The site on the sugar O-acetyltransferase of Arachnia propionica posed a problem of mixed chemistry. Its helices and adjoining loops presented methionine, leucine and phenylalanine side chains among acidic and basic ones, so a partner had to cover nonpolar surface while accommodating the charges around it.

The target sequence was: MDVQGFRDRMASGVPIRAGDPTHEQLRALAQEALFLCAEINGSFHDPEELRMLLTMLFGRRVPDSLTLLPPFTTDCGKNTEIGQDVVINSGCRFQDQGGLRIGDGVLISPNVVISTLDHDLNPNRRADLIPAAVELEEKVWVGANATILKGVRVGYGAVIGAGAVVTRHVPPLAVVAGVPARVIRQL

The starting design, a 64-residue minibinder, was: GSKEVRELEEIYKSKAKEVIEEVEERVEESGGNLEDLQELIRLVFQFIRFKAFMKALIAELDAQ

Computed backbone of the complex, before any changes:
Amino acid sequence: MDVQGFRDRMASGVPIRAGDPTHEQLRALAQEALFLCAEINGSFHDPEELRMLLTMLFGRRVPDSLTLLPPFTTDCGKNTEIGQDVVINSGCRFQDQGGLRIGDGVLISPNVVISTLDHDLNPNRRADLIPAAVELEEKVWVGANATILKGVRVGYGAVIGAGAVVTRHVPPLAVVAGVPARVIRQL
Amino acid sequence: GSKEVRELEEIYKSKAKEVIEEVEERVEESGGNLEDLQELIRLVFQFIRFKAFMKALIAELDAQ
């Protein structure tokens, strides 16, 4: 399996229908992620050991400046890109098969869920998977217990309030809150 | 004693540095090839078992 080919397939946004061989790739990546996350979360690792495990999980060298606090889970790992000076606090869960880009200086508070994959709304096609990337631009601050759904772009310096469910793009320097999240302030 | 503990800690640190550097270099070189990554996962877990053994041995010596 070629990880770059997988990333390109997900970026296309083409639905993954029943019988698509991409399902086997998704299962294989999820099993590897489960295995690595179990080790990451199951015992203490000093910073260099944690960086090694995260490098394996993401399939590329993670920045030395990354602070990631376990527990952490992902269904994939191989389609997340992480910039410099990022903090990912404890309890975060990424469903990143569809693509996740985290810009420089992004702060992600505890228990944040990010989803990049949906099922079809039609129950007769519920087995189809619909990928759409999430982008967190530079200096974004994601509040604790927030949920970010597939295909959302969060603009430079925006703040996502604690517990918010973000279903739409967030403008730069906006503060959003609520379920569904709405702009409550401009910075 | 404490000399034996320090010696074991140095052995562990030296091996850890070696494995971490090898893994990180080979992940970059793999280009995402799954077979290469599967070999690296095996190396990582062999090291983790070694770490668990060394920590248990150090704890036993500290208890004396």

All structures and binding outcomes here were computed, with each outcome judged from a predicted interface and none measured. Mutations were made only in the binder, and each mutant was built from and compared with the running best, initially the starting design.

## Mutant 1

With E28→R/I41→N, recognition of the target was predicted to deteriorate sharply. In the binder's first helix, E28 had packed against target R61 and hydrogen-bonded to its backbone, whereas arginine held no lasting contact. In the second helix, I41 had rested on target E32 and M56. Asparagine hydrogen-bonded to E32 and met target F35, but left M56. Either a positive charge near R61 or the loss of nonpolar cover could have been responsible.

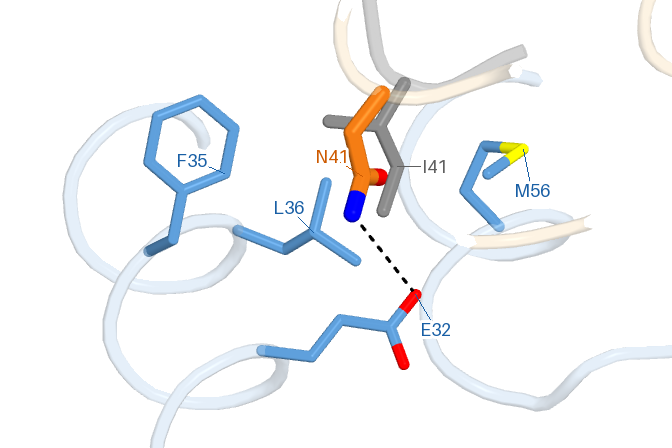
I41→N is shown with target E32, F35, L36 and M56, with the old side chain in gray, the new one in orange and target residues in blue. In every panel, a dashed line is a polar contact in that particular model; the text follows the consensus of the predictions, so the two can differ.

## Mutant 2

What G31→A/L40→F did to predicted binding was to lower it greatly, leaving no reliable model of the complex. G31, in the loop between the binder's helices, had made no persistent target contact, while L40 had lain against target M56. Alanine may have strained the loop, or the phenyl ring may have crowded the methionine.

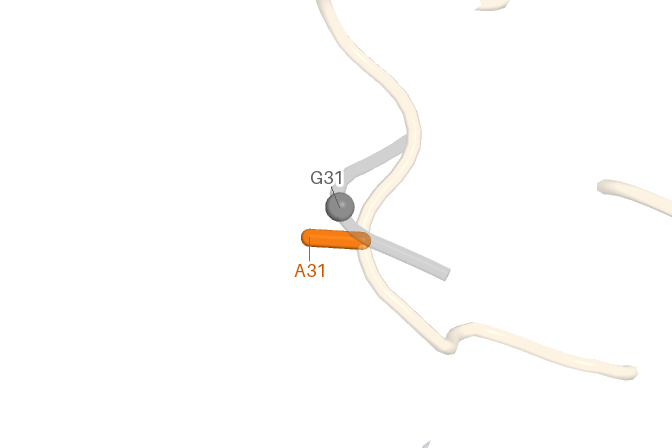
G31→A is shown laid onto the earlier design's pose, with no target residue near enough to draw.

## Mutant 3

Following V19→A, the binder was expected to hold the target far less tightly, and it could not be placed with confidence. V19, in the first helix, had only grazed target M52. So slight a contact did not explain the result, although valine may also have supported the binder's own packing.

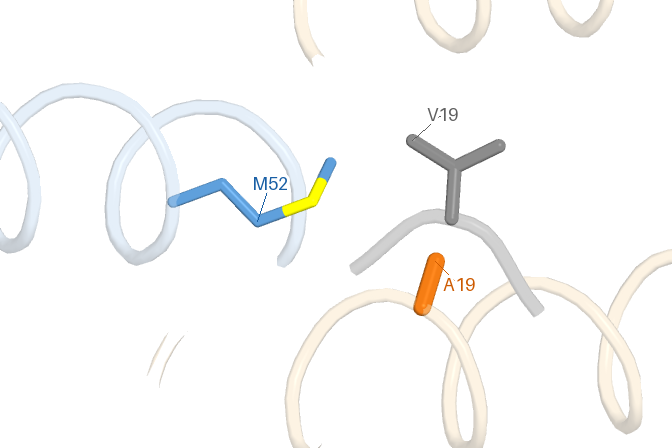
V19→A is shown with target M52.

## Mutant 4

Once V23→A/F45→L was made, modelled recognition deteriorated severely, and no dependable pose emerged. V23 of the first helix had covered target M52 and M56, and F45 of the second had leaned on target F35. Both replacements were smaller and probably left nonpolar surface poorly filled, but their effects could not be separated.

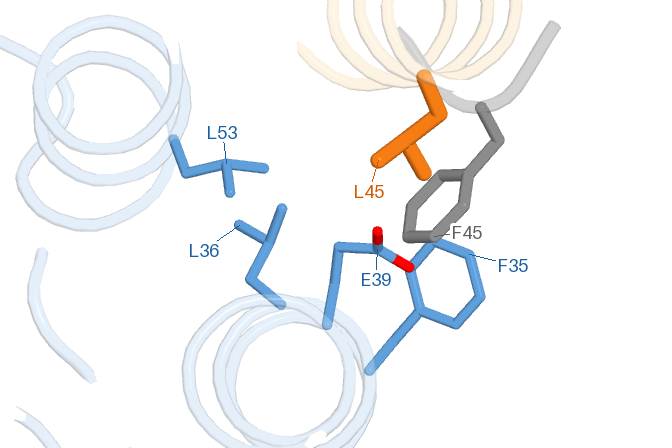
F45→L is shown with target F35, L36, E39 and L53.

## Mutant 5

With E24→G/V27→E, computed binding went down steeply, and the binder's position became uncertain. E24 had formed salt bridges with target R51 and R61, while V27 had fitted against target T55, G59 and R60. Glycine removed the bridging carboxylate and may have loosened the first helix, while glutamate put a charge where valine had packed closely. Either could have accounted for the loss.

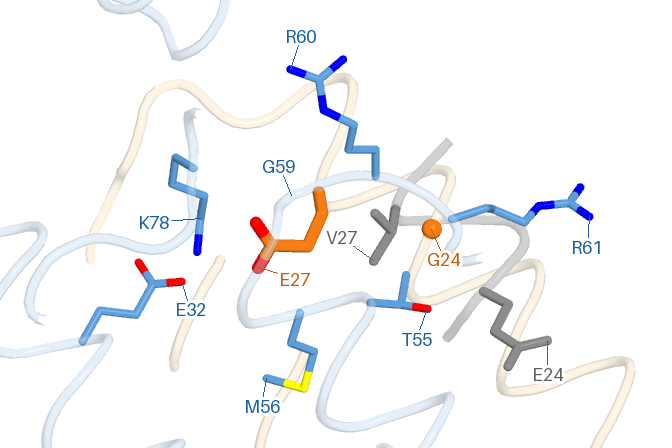
V27→E and E24→G are shown with target E32, T55, M56, G59, R60, R61 and K78.

## Mutant 6

After G31→M, the binder was predicted to bind far less tightly, with no convincing docked arrangement. Because the glycine had no steady target contact to lose, the cause may have lain in the loop's shape. Glycine permits backbone angles that other residues resist, an explanation also consistent with the alanine in mutant 2.

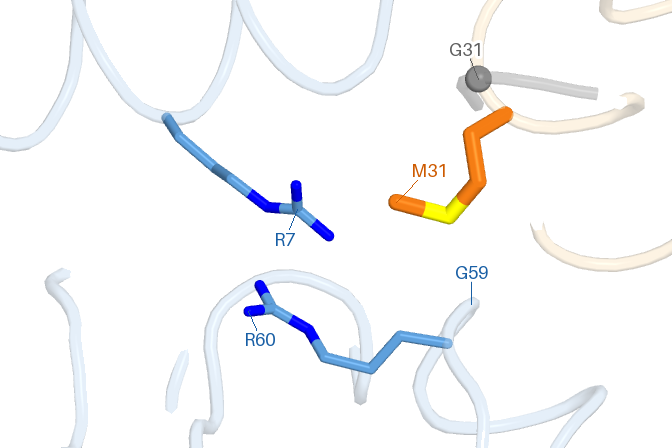
G31→M is shown laid onto the earlier design's pose, with target R7, G59 and R60.

## Mutant 7

On introducing K51→P, recognition was expected to deteriorate drastically, and no trustworthy pose was found. K51, in the binder's second helix, had made a salt bridge with target E49 and hydrogen bonds to target H45 and the backbone of target F44. Proline could supply none of these and probably distorted the helix as well.

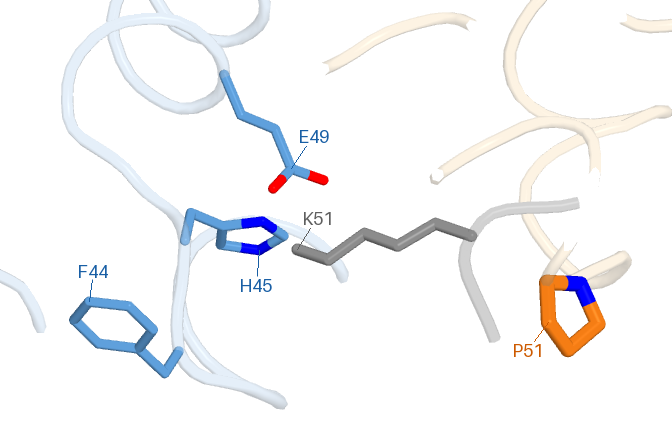
K51→P is shown with target F44, H45 and E49.

## Mutant 8

The effect of Y12→L/L37→N on predicted binding was that it went up. Y12, in the first helix, had hydrogen-bonded to target E49, and leucine made no stable contact in its place. In the second helix, L37 had merely brushed target M56 and K78, whereas asparagine packed against target E32 and hydrogen-bonded to it and to the M56 backbone.

Binder V19 also settled onto target M52 and binder L34 onto target A28, while binder V23 moved from the methionines to target T55. The new amide plausibly suited its polar neighbours, although neither mutation was tested alone. Both were carried forward in the running best.

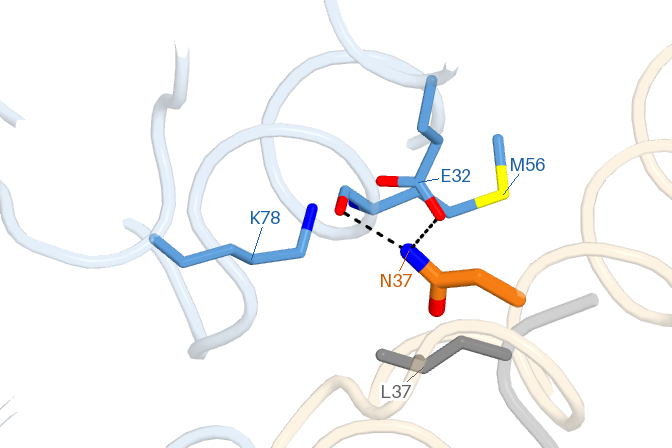
L37→N is shown with target E32, M56 and K78.

## Mutant 9

Following L34→V, the binder was predicted to bind about as tightly as the running best. L34, early in the second helix, had rested on target A28, L29 and E32. With valine the pose shifted, and the residue lay against target G59, making a backbone-to-backbone hydrogen bond. Binder V23 regained target M52, but binder E24 lost its salt bridge to target R51. Gains and losses apparently balanced, and leucine was kept.

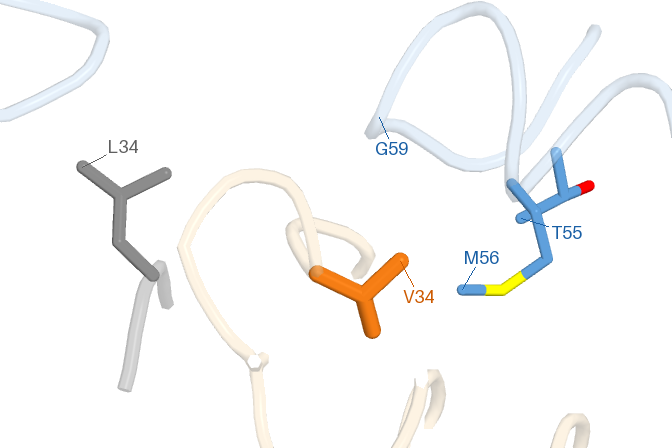
L34→V is shown with target T55, M56 and G59, with the old binder laid onto the new pose.

## Mutant 10

When V27→A/G32→A was made, computed recognition deteriorated markedly. Alanine at binder position 27 still met target G59 and R60 but no longer reached T55. Loop position 32 remained in only marginal contact with the target, and a new salt bridge from binder K51 to target E48 did not compensate. Thinner packing or a more constrained loop could each have been the cause.

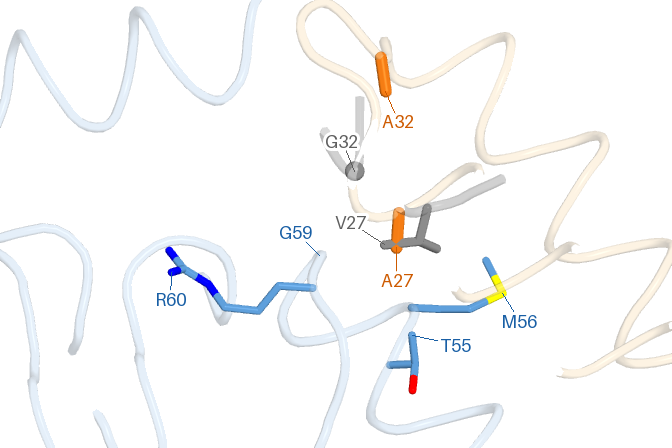
V27→A and G32→A are shown with target T55, M56, G59 and R60.

## Mutant 11

With I41→E, modelled binding fell a long way. In the running best, I41 had packed against target F35, L36 and M56. Glutamate retained those neighbours but brought a negative charge close to target E32. Repulsion and the cost of burying a polar group were the likely causes, and the latter could also have applied to asparagine in mutant 1.

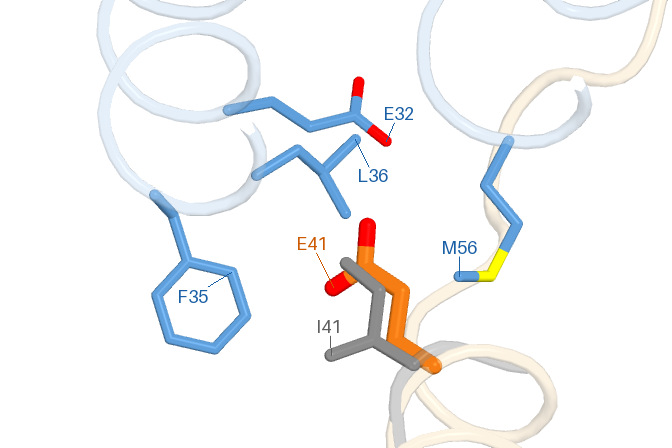
I41→E is shown with target E32, F35, L36 and M56.

## Mutant 12

After E24→D/I41→E, the binder was expected to bind less tightly than the running best. Aspartate preserved the salt bridges to target R51 and R61, while binder E41 again sat near the like charge of target E32. Binder V23 and V27 gained contact with target M52 and M56, respectively. The loss was milder than with I41→E alone, so the shorter acid may have eased the fit in this setting.

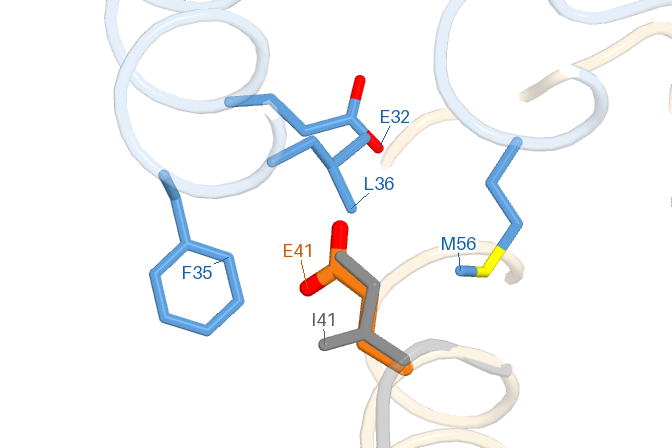
I41→E is shown with target E32, F35, L36 and M56.

## Mutant 13

With V23→K/N37→L in place, predicted recognition deteriorated profoundly, and the complex could not be modelled reliably. Lysine put a long, charged side chain where valine had met target T55. Leucine could not make the hydrogen bonds of N37 to target E32 and the M56 backbone. The starting design had docked with L37, which cast suspicion on the lysine without isolating it.

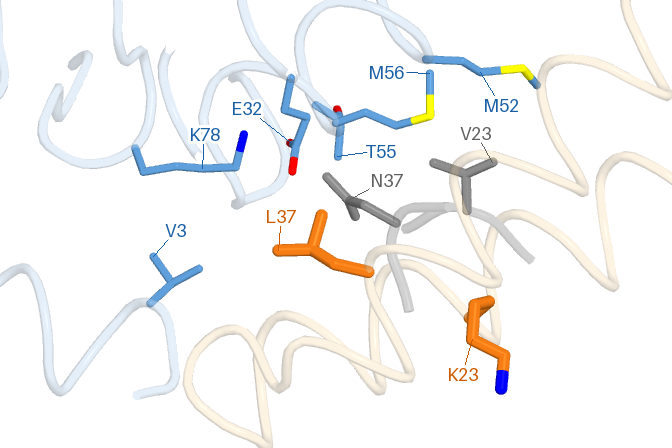
N37→L and V23→K are shown with target V3, E32, M52, T55, M56 and K78.

## Mutant 14

What happened to computed binding with D36→E was that it rose. Neither acid at this second-helix position touched the target consistently, so the contacts offered no explanation. Glutamate generally favors helices more than aspartate does and may have steadied the segment bearing binder N37. This mutant became the running best.

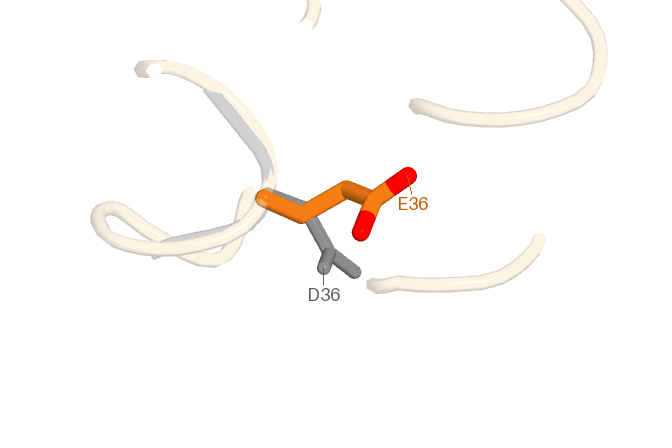
D36→E is shown, with no target residue near enough to draw.

## Mutant 15

Following E60→K, the binder was expected to hold the target about as tightly as the running best. The position lay near the end of the second helix and had no sustained target contact with either residue, which probably explained why reversing its charge mattered little. E60 was retained.

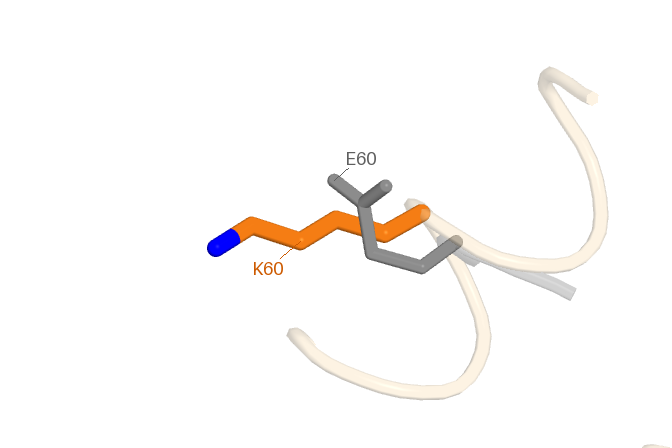
E60→K is shown, with no target residue within drawing range.

## Mutant 16

Once K15→L/I20→L was made, recognition was predicted to improve. Position 15, in the first helix, stayed clear of the target. I20 had packed against target E48 and M52, and leucine kept these contacts while also reaching target R51. Elsewhere, binder V23 gained target M52, binder I41 gained target E32, and binder F45 gained target L53. Leucine's different branching may have seated the helices more closely, but the two mutations' contributions were unresolved. Both were kept.

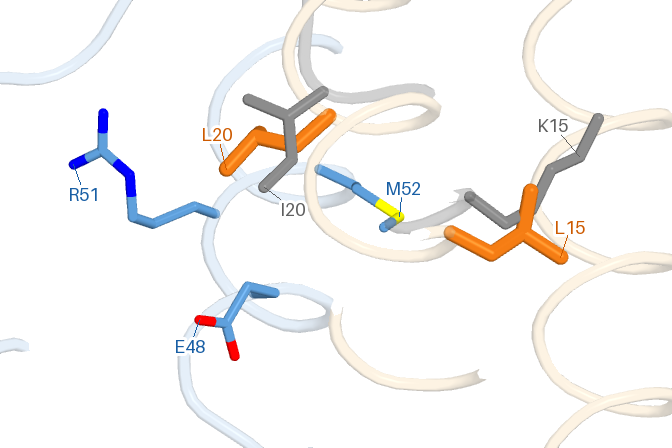
I20→L and K15→L are shown with target E48, R51 and M52.

## Overall best design

Mutant 16 was the best overall, carrying Y12→L/K15→L/I20→L/D36→E/L37→N. Its interface was modelled with confidence, and its predicted binding far exceeded that of the starting design.

Its sequence was: GSKEVRELEEILKSLAKEVLEEVEERVEESGGNLEENQELIRLVFQFIRFKAFMKALIAELDAQ

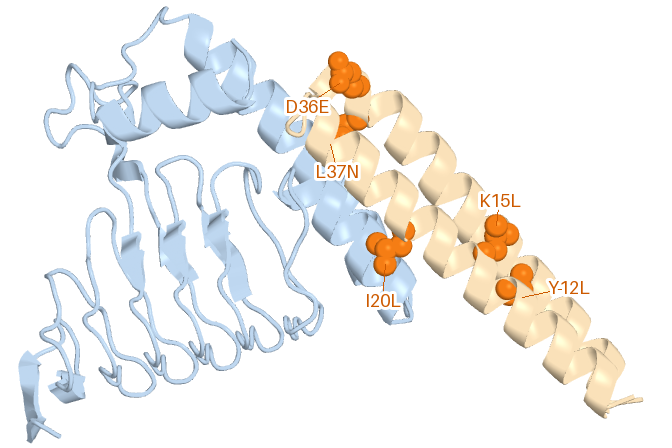
The whole final complex is shown with the target in pale blue, the binder in pale orange and side chains that differ from the start as orange spheres.

## What the predictions favored

The predictions favored nonpolar cover over the target's M52, M56, F35, L36 and L53. Binder V19, L20, V23 and V27 supplied this from the first helix, and L40, I41, V44, F45, F47 and I48 from the second. Valine was preferred to alanine at position 19, and isoleucine to glutamate at position 41.

Around this core, the favored design matched the target's polar groups. An acid at binder position 24 paired with target R51 and R61, and binder N37 bonded to target E32 and the M56 backbone. Binder R49 paired with target E39, and binder K51 with target D46 and E49. Away from the interface, glutamate was preferred to aspartate at binder position 36.

The clearest changes to avoid in the binder were a negative charge at position 41, proline at 51, a smaller side chain at 19 and replacement of loop residue G31. Smaller or charged residues at 23 and 27 were also disfavored, though only as parts of double mutants. Valine at 34 and lysine at 60 were tolerated without predicted gain.